# Mutating an antibody against an archaeal DUF4258 protein

The target is a DUF4258 domain-containing protein from a Methanophagales archaeon: MLTETIVDRFNREIRFTRERWDYIVSKRPIMSEYKNQFIDTIKEPELIKTSVYDPEVVLYYKHFKNILGGKYMVTVIKMNTDRFVLTGYISDRIKEGDVIWRKD

The starting antibody Fv, with its heavy chain (HC) and light chain (LC) each numbered sequentially: VH: QVQLVQSGAEVKKPGSSVKVSCKASGYSFTGSIMNWVRQAPGQGLEWMGRIKPDDGDTDYNGKFKGRVTITADKSTSTAYMELSSLRSEDTAVYYCARLWLAIEAIAYWGQGTLVTVSS VL: DIVMTQTPLSLPVTPGEPASISCRSSKSVQKSRDMTLLYWYLQKPGQSPQLLIYQVSNRKSGVPDRFSGSGSGTDFTLKISRVEAEDVGVYYCAQGLELPWTFGGGTKVEIK

The two are predicted to dock like this:
Amino acid sequence: MLTETIVDRFNREIRFTRERWDYIVSKRPIMSEYKNQFIDTIKEPELIKTSVYDPEVVLYYKHFKNILGGKYMVTVIKMNTDRFVLTGYISDRIKEGDVIWRKD
Amino acid sequence: QVQLVQSGAEVKKPGSSVKVSCKASGYSFTGSIMNWVRQAPGQGLEWMGRIKPDDGDTDYNGKFKGRVTITADKSTSTAYMELSSLRSEDTAVYYCARLWLAIEAIAYWGQGTLVTVSS
Amino acid sequence: DIVMTQTPLSLPVTPGEPASISCRSSKSVQKSRDMTLLYWYLQKPGQSPQLLIYQVSNRKSGVPDRFSGSGSGTDFTLKISRVEAEDVGVYYCAQGLELPWTFGGGTKVEIK
């Protein structure tokens, strides 16, 4: 399986490869425990914000009580014509940026 | 910052062609979609077509089919719109405008290029 | 083509008063359950259009909170709670669901 696609809440196909996941885990080993939450954050985000540095980059956020006592999963997506997962991490906070979408 | 800089105003005779350029900076030109929209004096906005610079794929408004050609030069990050068989009613300001894919909106506009068609 | 019908065509306002602009599409512009591709643009005198509201109700960065968008189905509204002199210009609604993109006829907001 060389390529995997996740369909987000807005019916957009986001490319997410095994190689990309391995890279994310290599940089942040804790992520290996939370792949399901990473994918769920793409499918059912609670908040989507732009990056202040690159408007083609968006951050999908979802809070999980079972991540280190309650943390955000952050999935970083490049929203160009080849939509793809750029990176991901776990965080206590939500970065600055414009709100694209928020769950009610 | 996204910046779209268009070529200067042109005066053309009926039956001729015009080619307007739009140089993009501040984003990945090949990772985006460039639109062309025109506005006749005192009139509203009219979408003409778009290009995906990565592969050259285009879509045109059927009202202009056969007269509009949209192209892109990846090496210079420049899009072009050529309108042929010009008529006086083609007098308008022509805008290039970049799609912001995260919100699927035409969001970043060039300064506009006035094309005047008169005999 | 999806027809976008805007009313009123002209809207003279006194500064500090509210303004409301209506936009109706000839068919639904909803792409998904959470995404409706309805936009509002402002073209100030002598300027290019600028995106004001995206996807019905979201203000673009830098747009004052006196601007609000609402609506569903085929009926949409832009409201300005207190019009200021800098709000003068022509407002356009637009849809991006189907090509060609189509725009409303415009509403000229001016100070009376």

All structures and outcomes here are computed predictions, not laboratory measurements.

1. Is there any binding penalty from changing HC tryptophan 100 to threonine? Yes, a large one is predicted relative to the starting design, which serves as the template until a candidate betters it. In CDR-H3, the tryptophan rests against target Thr50 and Pro55 and hydrogen-bonds to the Pro55 backbone. Threonine may be too short to do the same, but this candidate cannot be placed reliably on the target.

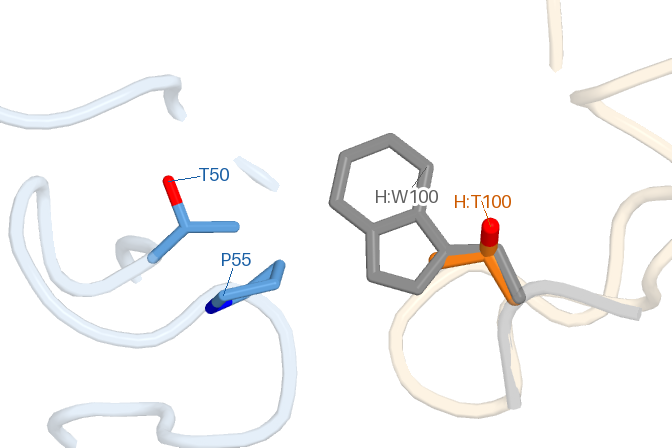
HC tryptophan 100 to threonine, with the old side chain in gray, the new one in orange, and target Thr50 and Pro55 in blue. Here and below, any dashes link polar atoms that lie close in one sampled model; a bond that most other predictions lack is treated as absent in the text.

2. Is it harmful or helpful to combine HC isoleucine 103 to tyrosine with LC serine 32 to methionine? Very harmful, according to the prediction. In the template, HC Ile103 makes a hydrophobic contact with target Ile100, while LC Ser32 grazes target Arg9, Phe10 and Asn11. Both replacements are bulkier and might crowd the interface, but the new complex is uncertain and neither mutation can be singled out.

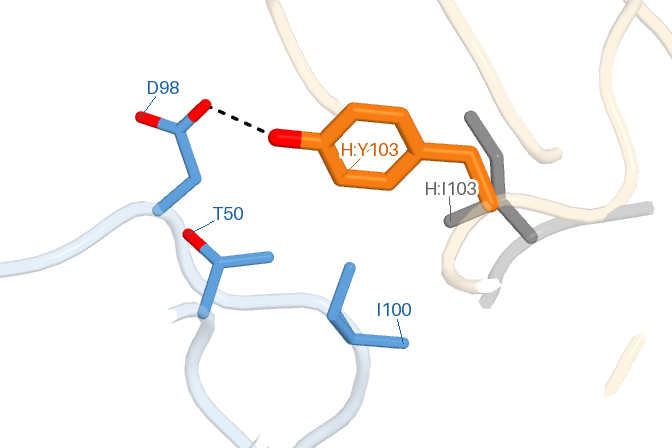
HC isoleucine 103 to tyrosine, shown with target Thr50, Asp98 and Ile100.

3. Does LC serine 32 to arginine make the antibody less effective at binding? Yes, it is predicted to be far less effective. No dependable binding geometry emerges. One possible reason is that this CDR-L1 position lies beside target Arg9, where a long, positive side chain could bring both crowding and repulsion.

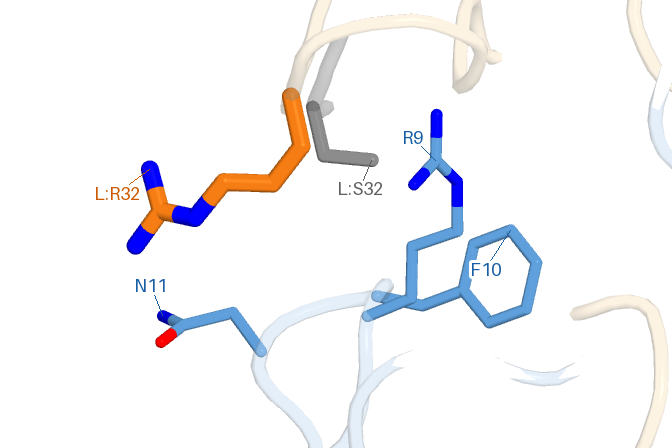
LC serine 32 to arginine, shown with target Arg9, Phe10 and Asn11.

4. How does the candidate with HC arginine 98 to isoleucine bind compared with the template? It is expected to bind more weakly. HC Arg98, at the base of CDR-H3, forms a salt bridge with target Glu56 that uncharged isoleucine cannot make. That loss is a likely cause, although the candidate's position on the target is too uncertain to show its contacts.

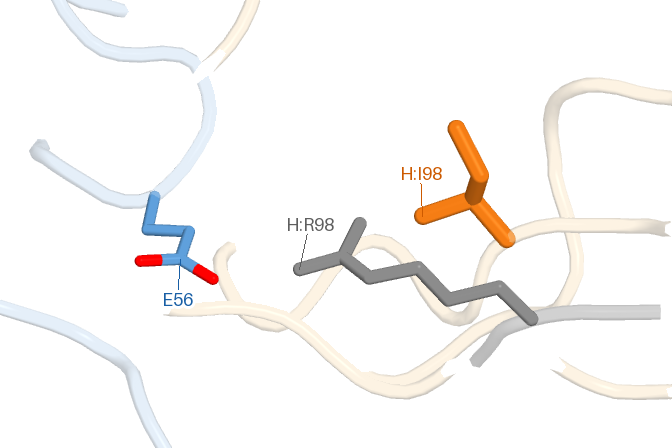
HC arginine 98 to isoleucine, shown with target Glu56.

5. Does HC serine 32 to tyrosine carry a binding penalty? No, it brings a predicted gain, and this candidate becomes the template. The CDR-H1 serine only brushes target Thr81, whereas the tyrosine lies against target Glu56 and Asn80, probably covering surface that serine cannot reach. Next door, the HC Gly31 backbone gains a hydrogen bond to target Thr81, though HC Trp100 loses its contact with target Thr50.

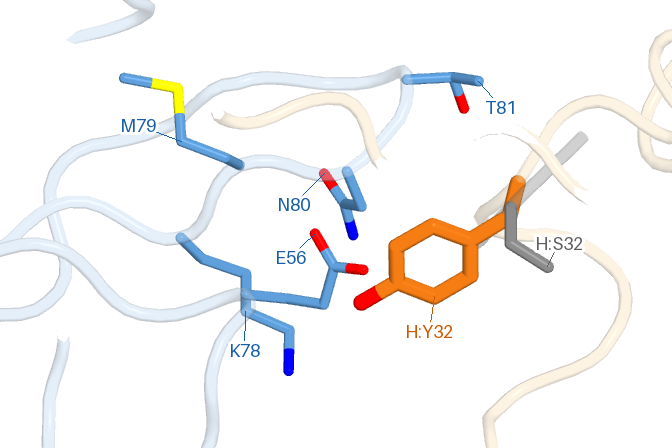
HC serine 32 to tyrosine, shown with target Glu56, Lys78, Met79, Asn80 and Thr81.

6. Is HC tryptophan 100 to histidine harmful or helpful? Neither, apparently: predicted binding is about the same, and the template keeps tryptophan. Histidine stays against target Glu56 but gives up the packing and backbone hydrogen bond at target Pro55. New hydrogen bonds may compensate, linking the HC Leu101 backbone to target Arg83 and HC Tyr108 to target Glu56.

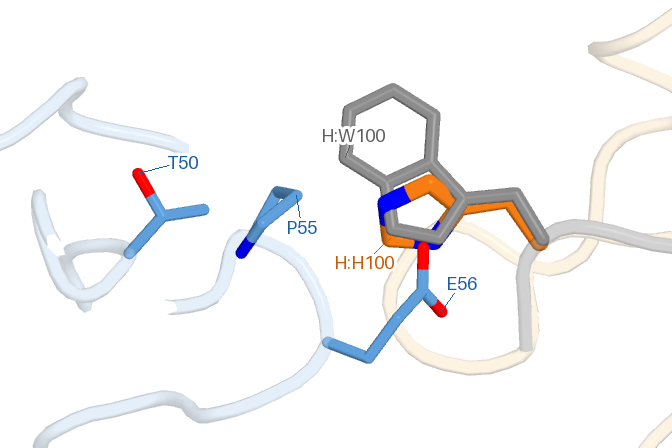
HC tryptophan 100 to histidine, shown with target Thr50, Pro55 and Glu56.

7. Does HC tyrosine 32 to serine, together with LC leucine 37 to alanine, leave the antibody less effective? Yes, its modelled binding is weaker. The restored serine trades packing against target Glu56 and Asn80 for a glancing touch on Thr81. HC Gly31 also loses a hydrogen bond to target Thr81, and HC Leu101 parts from target Met79. LC position 37 has no consistent target contact with either side chain, so the reversion is the likelier cause, in line with candidate 5.

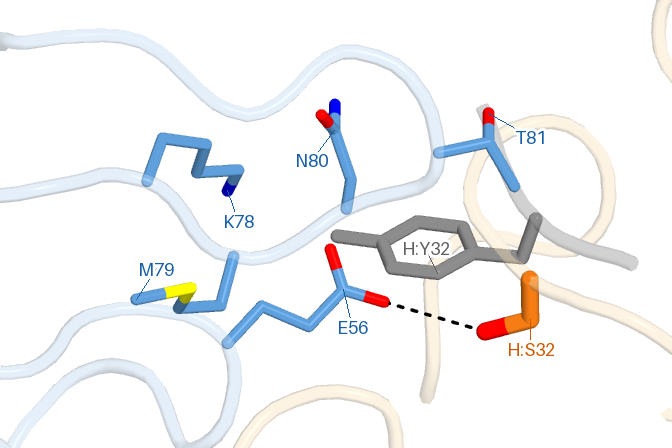
HC tyrosine 32 to serine, shown with target Glu56, Lys78, Met79, Asn80 and Thr81.

8. How does a candidate with HC tryptophan 100 to arginine and LC asparagine 58 to threonine compare with the template? It is predicted to bind more tightly, and both mutations are carried forward. Arginine preserves the packing and backbone hydrogen bond at target Pro55, though not the packing against Glu56. LC Thr58 lightly touches target Val99 and Ile100, where asparagine makes no lasting contact. A positive charge near target Glu56 may help, but the contacts do not clearly explain the gain or assign it to either mutation.

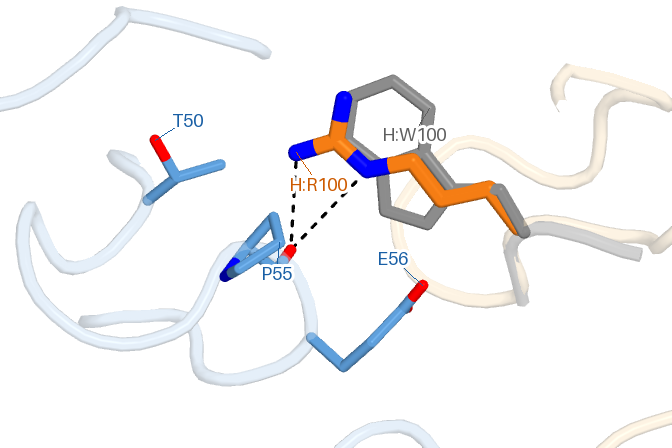
HC tryptophan 100 to arginine, shown with target Thr50, Pro55 and Glu56.

9. Any binding penalty from HC arginine 98 to lysine? None; the prediction improves, making this the new template. Lysine keeps the salt bridge to target Glu56. Meanwhile HC Arg100 settles against that glutamate, and the backbones of HC Leu101 and Ala102 form hydrogen bonds to it. The shorter positive side chain may leave CDR-H3 room to close around Glu56.

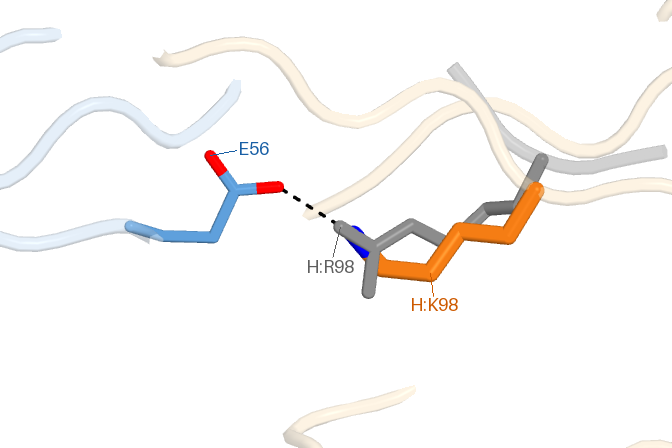
HC arginine 98 to lysine, shown with target Glu56.

10. Does HC arginine 100 to phenylalanine harm or help? It greatly harms predicted binding. The ring still sits against target Pro55 and Glu56, but it has no charge and cannot hydrogen-bond to the Pro55 backbone. Packing alone seems insufficient to replace arginine beside this acidic part of the target.

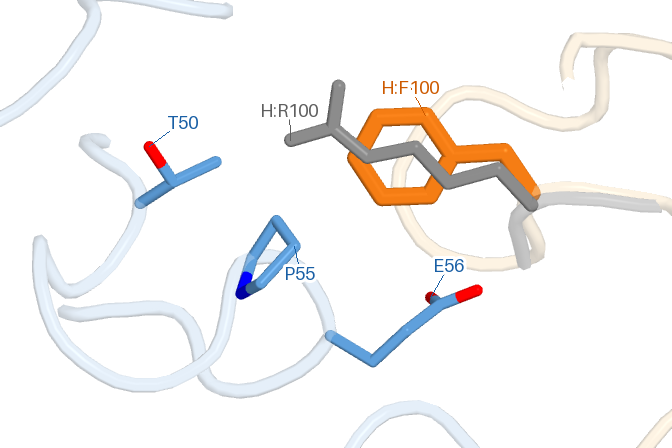
HC arginine 100 to phenylalanine, shown with target Thr50, Pro55 and Glu56.

11. Do HC leucine 101 to glycine and LC aspartate 34 to tyrosine make binding less effective? Yes, the pair is computed to weaken it. Glycine retains the backbone hydrogen bond to target Glu56 but loses leucine's contacts with target Met79, Asn80 and Thr81. LC Tyr34 still meets target Arg9, Phe10 and Trp101, without aspartate's salt bridge to Arg9. Hydrogen bonds from HC Gly31 to target Thr81 and from HC Tyr32 to target Lys78 also go, as does HC Arg100's packing against Glu56. Either mutation could be responsible.

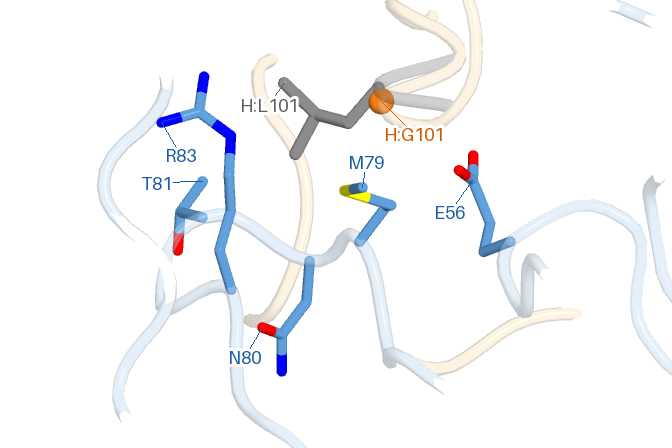
HC leucine 101 to glycine, shown with target Glu56, Met79, Asn80, Thr81 and Arg83.

12. How does binding compare with the template's after HC leucine 101 to threonine? It is predicted to be far weaker. Threonine keeps the backbone hydrogen bond to target Glu56, still touches Met79 and Asn80, and even adds a hydrogen bond to the Met79 backbone. It no longer reaches target Thr81. Leucine's larger hydrophobic surface may matter, although the contacts hardly account for so steep a drop.

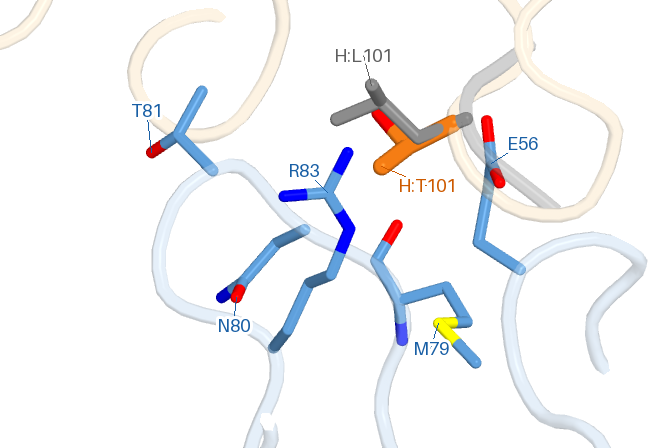
HC leucine 101 to threonine, shown with target Glu56, Met79, Asn80, Thr81 and Arg83.

13. Is there a penalty for LC serine 61 to threonine? None is predicted, and no bonus either, so serine stays. Both side chains offer a hydroxyl from CDR-L2 that hydrogen-bonds to target Asp98. Threonine, with its extra methyl group, also rests against that aspartate, to no evident benefit.

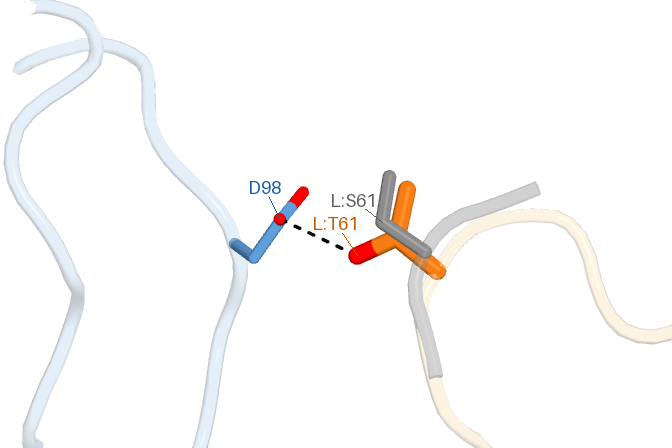
LC serine 61 to threonine, shown with target Asp98.

14. Is HC alanine 102 to phenylalanine harmful or helpful? Severely harmful, the prediction suggests. Alanine touches target Met79, while the ring also reaches target Phe10, Ile48, Val58, Tyr60 and Ile100. However, the position's backbone hydrogen bond shifts from target Glu56 to Arg12, HC Arg100 loses its packing against target Pro55 and Glu56, and HC Tyr32 loses its bond to target Lys78. Fitting the ring in probably displaces interactions worth more than those it adds.

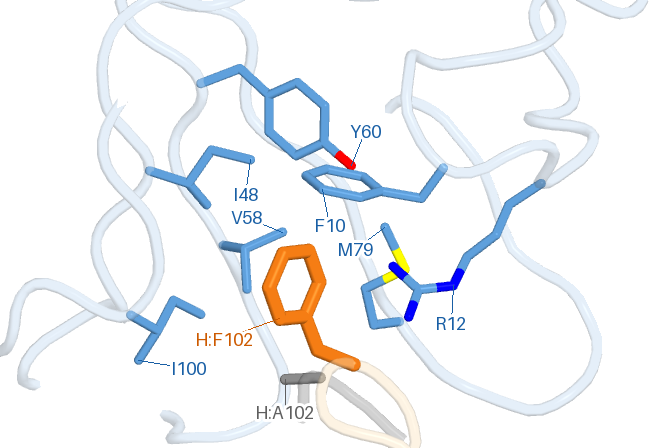
HC alanine 102 to phenylalanine, shown with target Phe10, Arg12, Ile48, Val58, Tyr60, Met79 and Ile100.

15. Does HC arginine 100 to asparagine render the antibody less effective? Yes, weaker binding is expected. Asparagine, shorter and neutral, loses target Pro55 and only skims Glu56. HC Leu101 comes away from target Met79, and HC Ala102 loses its backbone bond to Glu56. Target Arg83 gains a hydrogen bond with the HC Leu101 backbone and a salt bridge with HC Glu104, which apparently do not make up the difference.

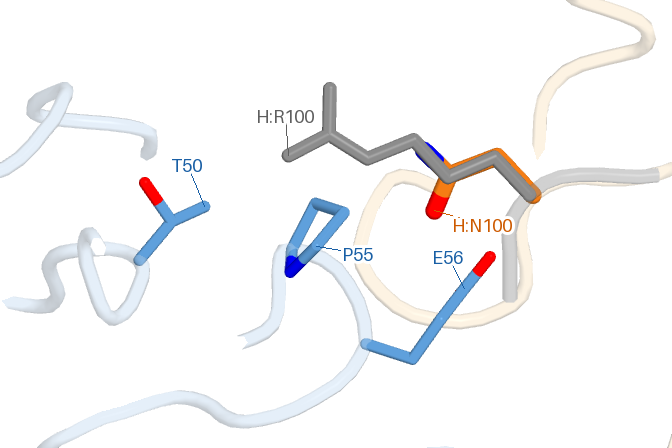
HC arginine 100 to asparagine, shown with target Thr50, Pro55 and Glu56.

16. How does the candidate with HC tyrosine 32 to aspartate bind relative to the template? Much more weakly, as modelled. Tyrosine lies against target Glu56 and Asn80 and hydrogen-bonds to Lys78. Aspartate does none of this and puts a negative charge near Glu56, which probably repels it. HC Gly31 also loses a hydrogen bond to target Thr81, and HC Arg100 no longer rests against Glu56.

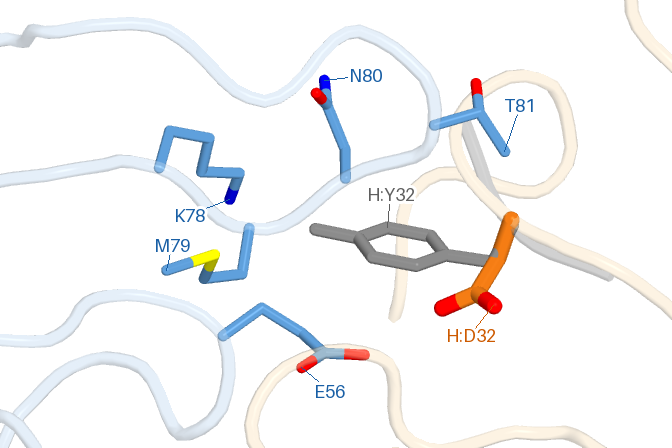
HC tyrosine 32 to aspartate, shown with target Glu56, Lys78, Met79, Asn80 and Thr81.

The best design overall is candidate 9, which has a confidently modelled interface and is predicted to bind far better than the start. It carries HC serine 32 to tyrosine, HC arginine 98 to lysine, HC tryptophan 100 to arginine and LC asparagine 58 to threonine.

Its sequence is: VH: QVQLVQSGAEVKKPGSSVKVSCKASGYSFTGYIMNWVRQAPGQGLEWMGRIKPDDGDTDYNGKFKGRVTITADKSTSTAYMELSSLRSEDTAVYYCAKLRLAIEAIAYWGQGTLVTVSS VL: DIVMTQTPLSLPVTPGEPASISCRSSKSVQKSRDMTLLYWYLQKPGQSPQLLIYQVSTRKSGVPDRFSGSGSGTDFTLKISRVEAEDVGVYYCAQGLELPWTFGGGTKVEIK

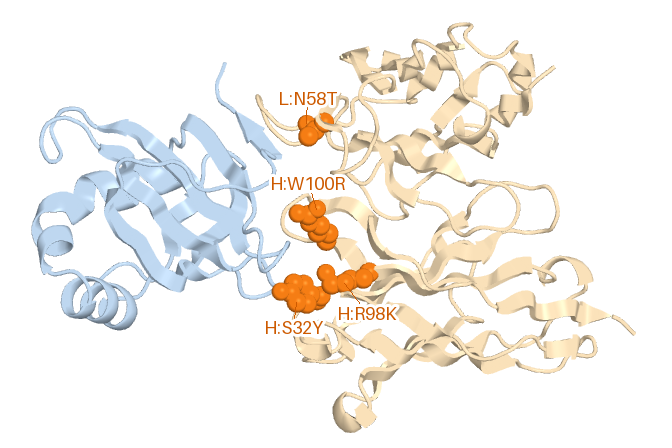
The whole final complex, with the target in pale blue, the antibody in pale orange, and side chains that differ from the start as orange spheres.

What does this target want from a binder? The predictions favor heavy-chain loops that surround target Glu56 and cover the stretch from Lys78 to Thr81. That means tyrosine at HC 32 and a positive charge at HC 98, with lysine ahead of arginine. At HC 100, arginine belongs to the best design and beats phenylalanine and asparagine, though its advantage over tryptophan is not isolated. Hydrophobic leucine suits HC 101 and small alanine suits HC 102, with both backbones bonding to Glu56.

Around this core, the best design keeps HC Ile103 and LC Tyr54 against target Ile100 and LC Met35 against target Phe10. Salt bridges join LC Asp34 to target Arg9 and HC Glu104 to target Arg12. None of these antibody residues is tested alone. At LC 61, either serine or threonine serves beside target Asp98.

The predictions argue against a negative charge at HC 32, loss of the charge at HC 98, threonine at HC 100 or 101, and arginine at LC 32. They also disfavor a bulky ring at HC 102, even though it touches more of the target.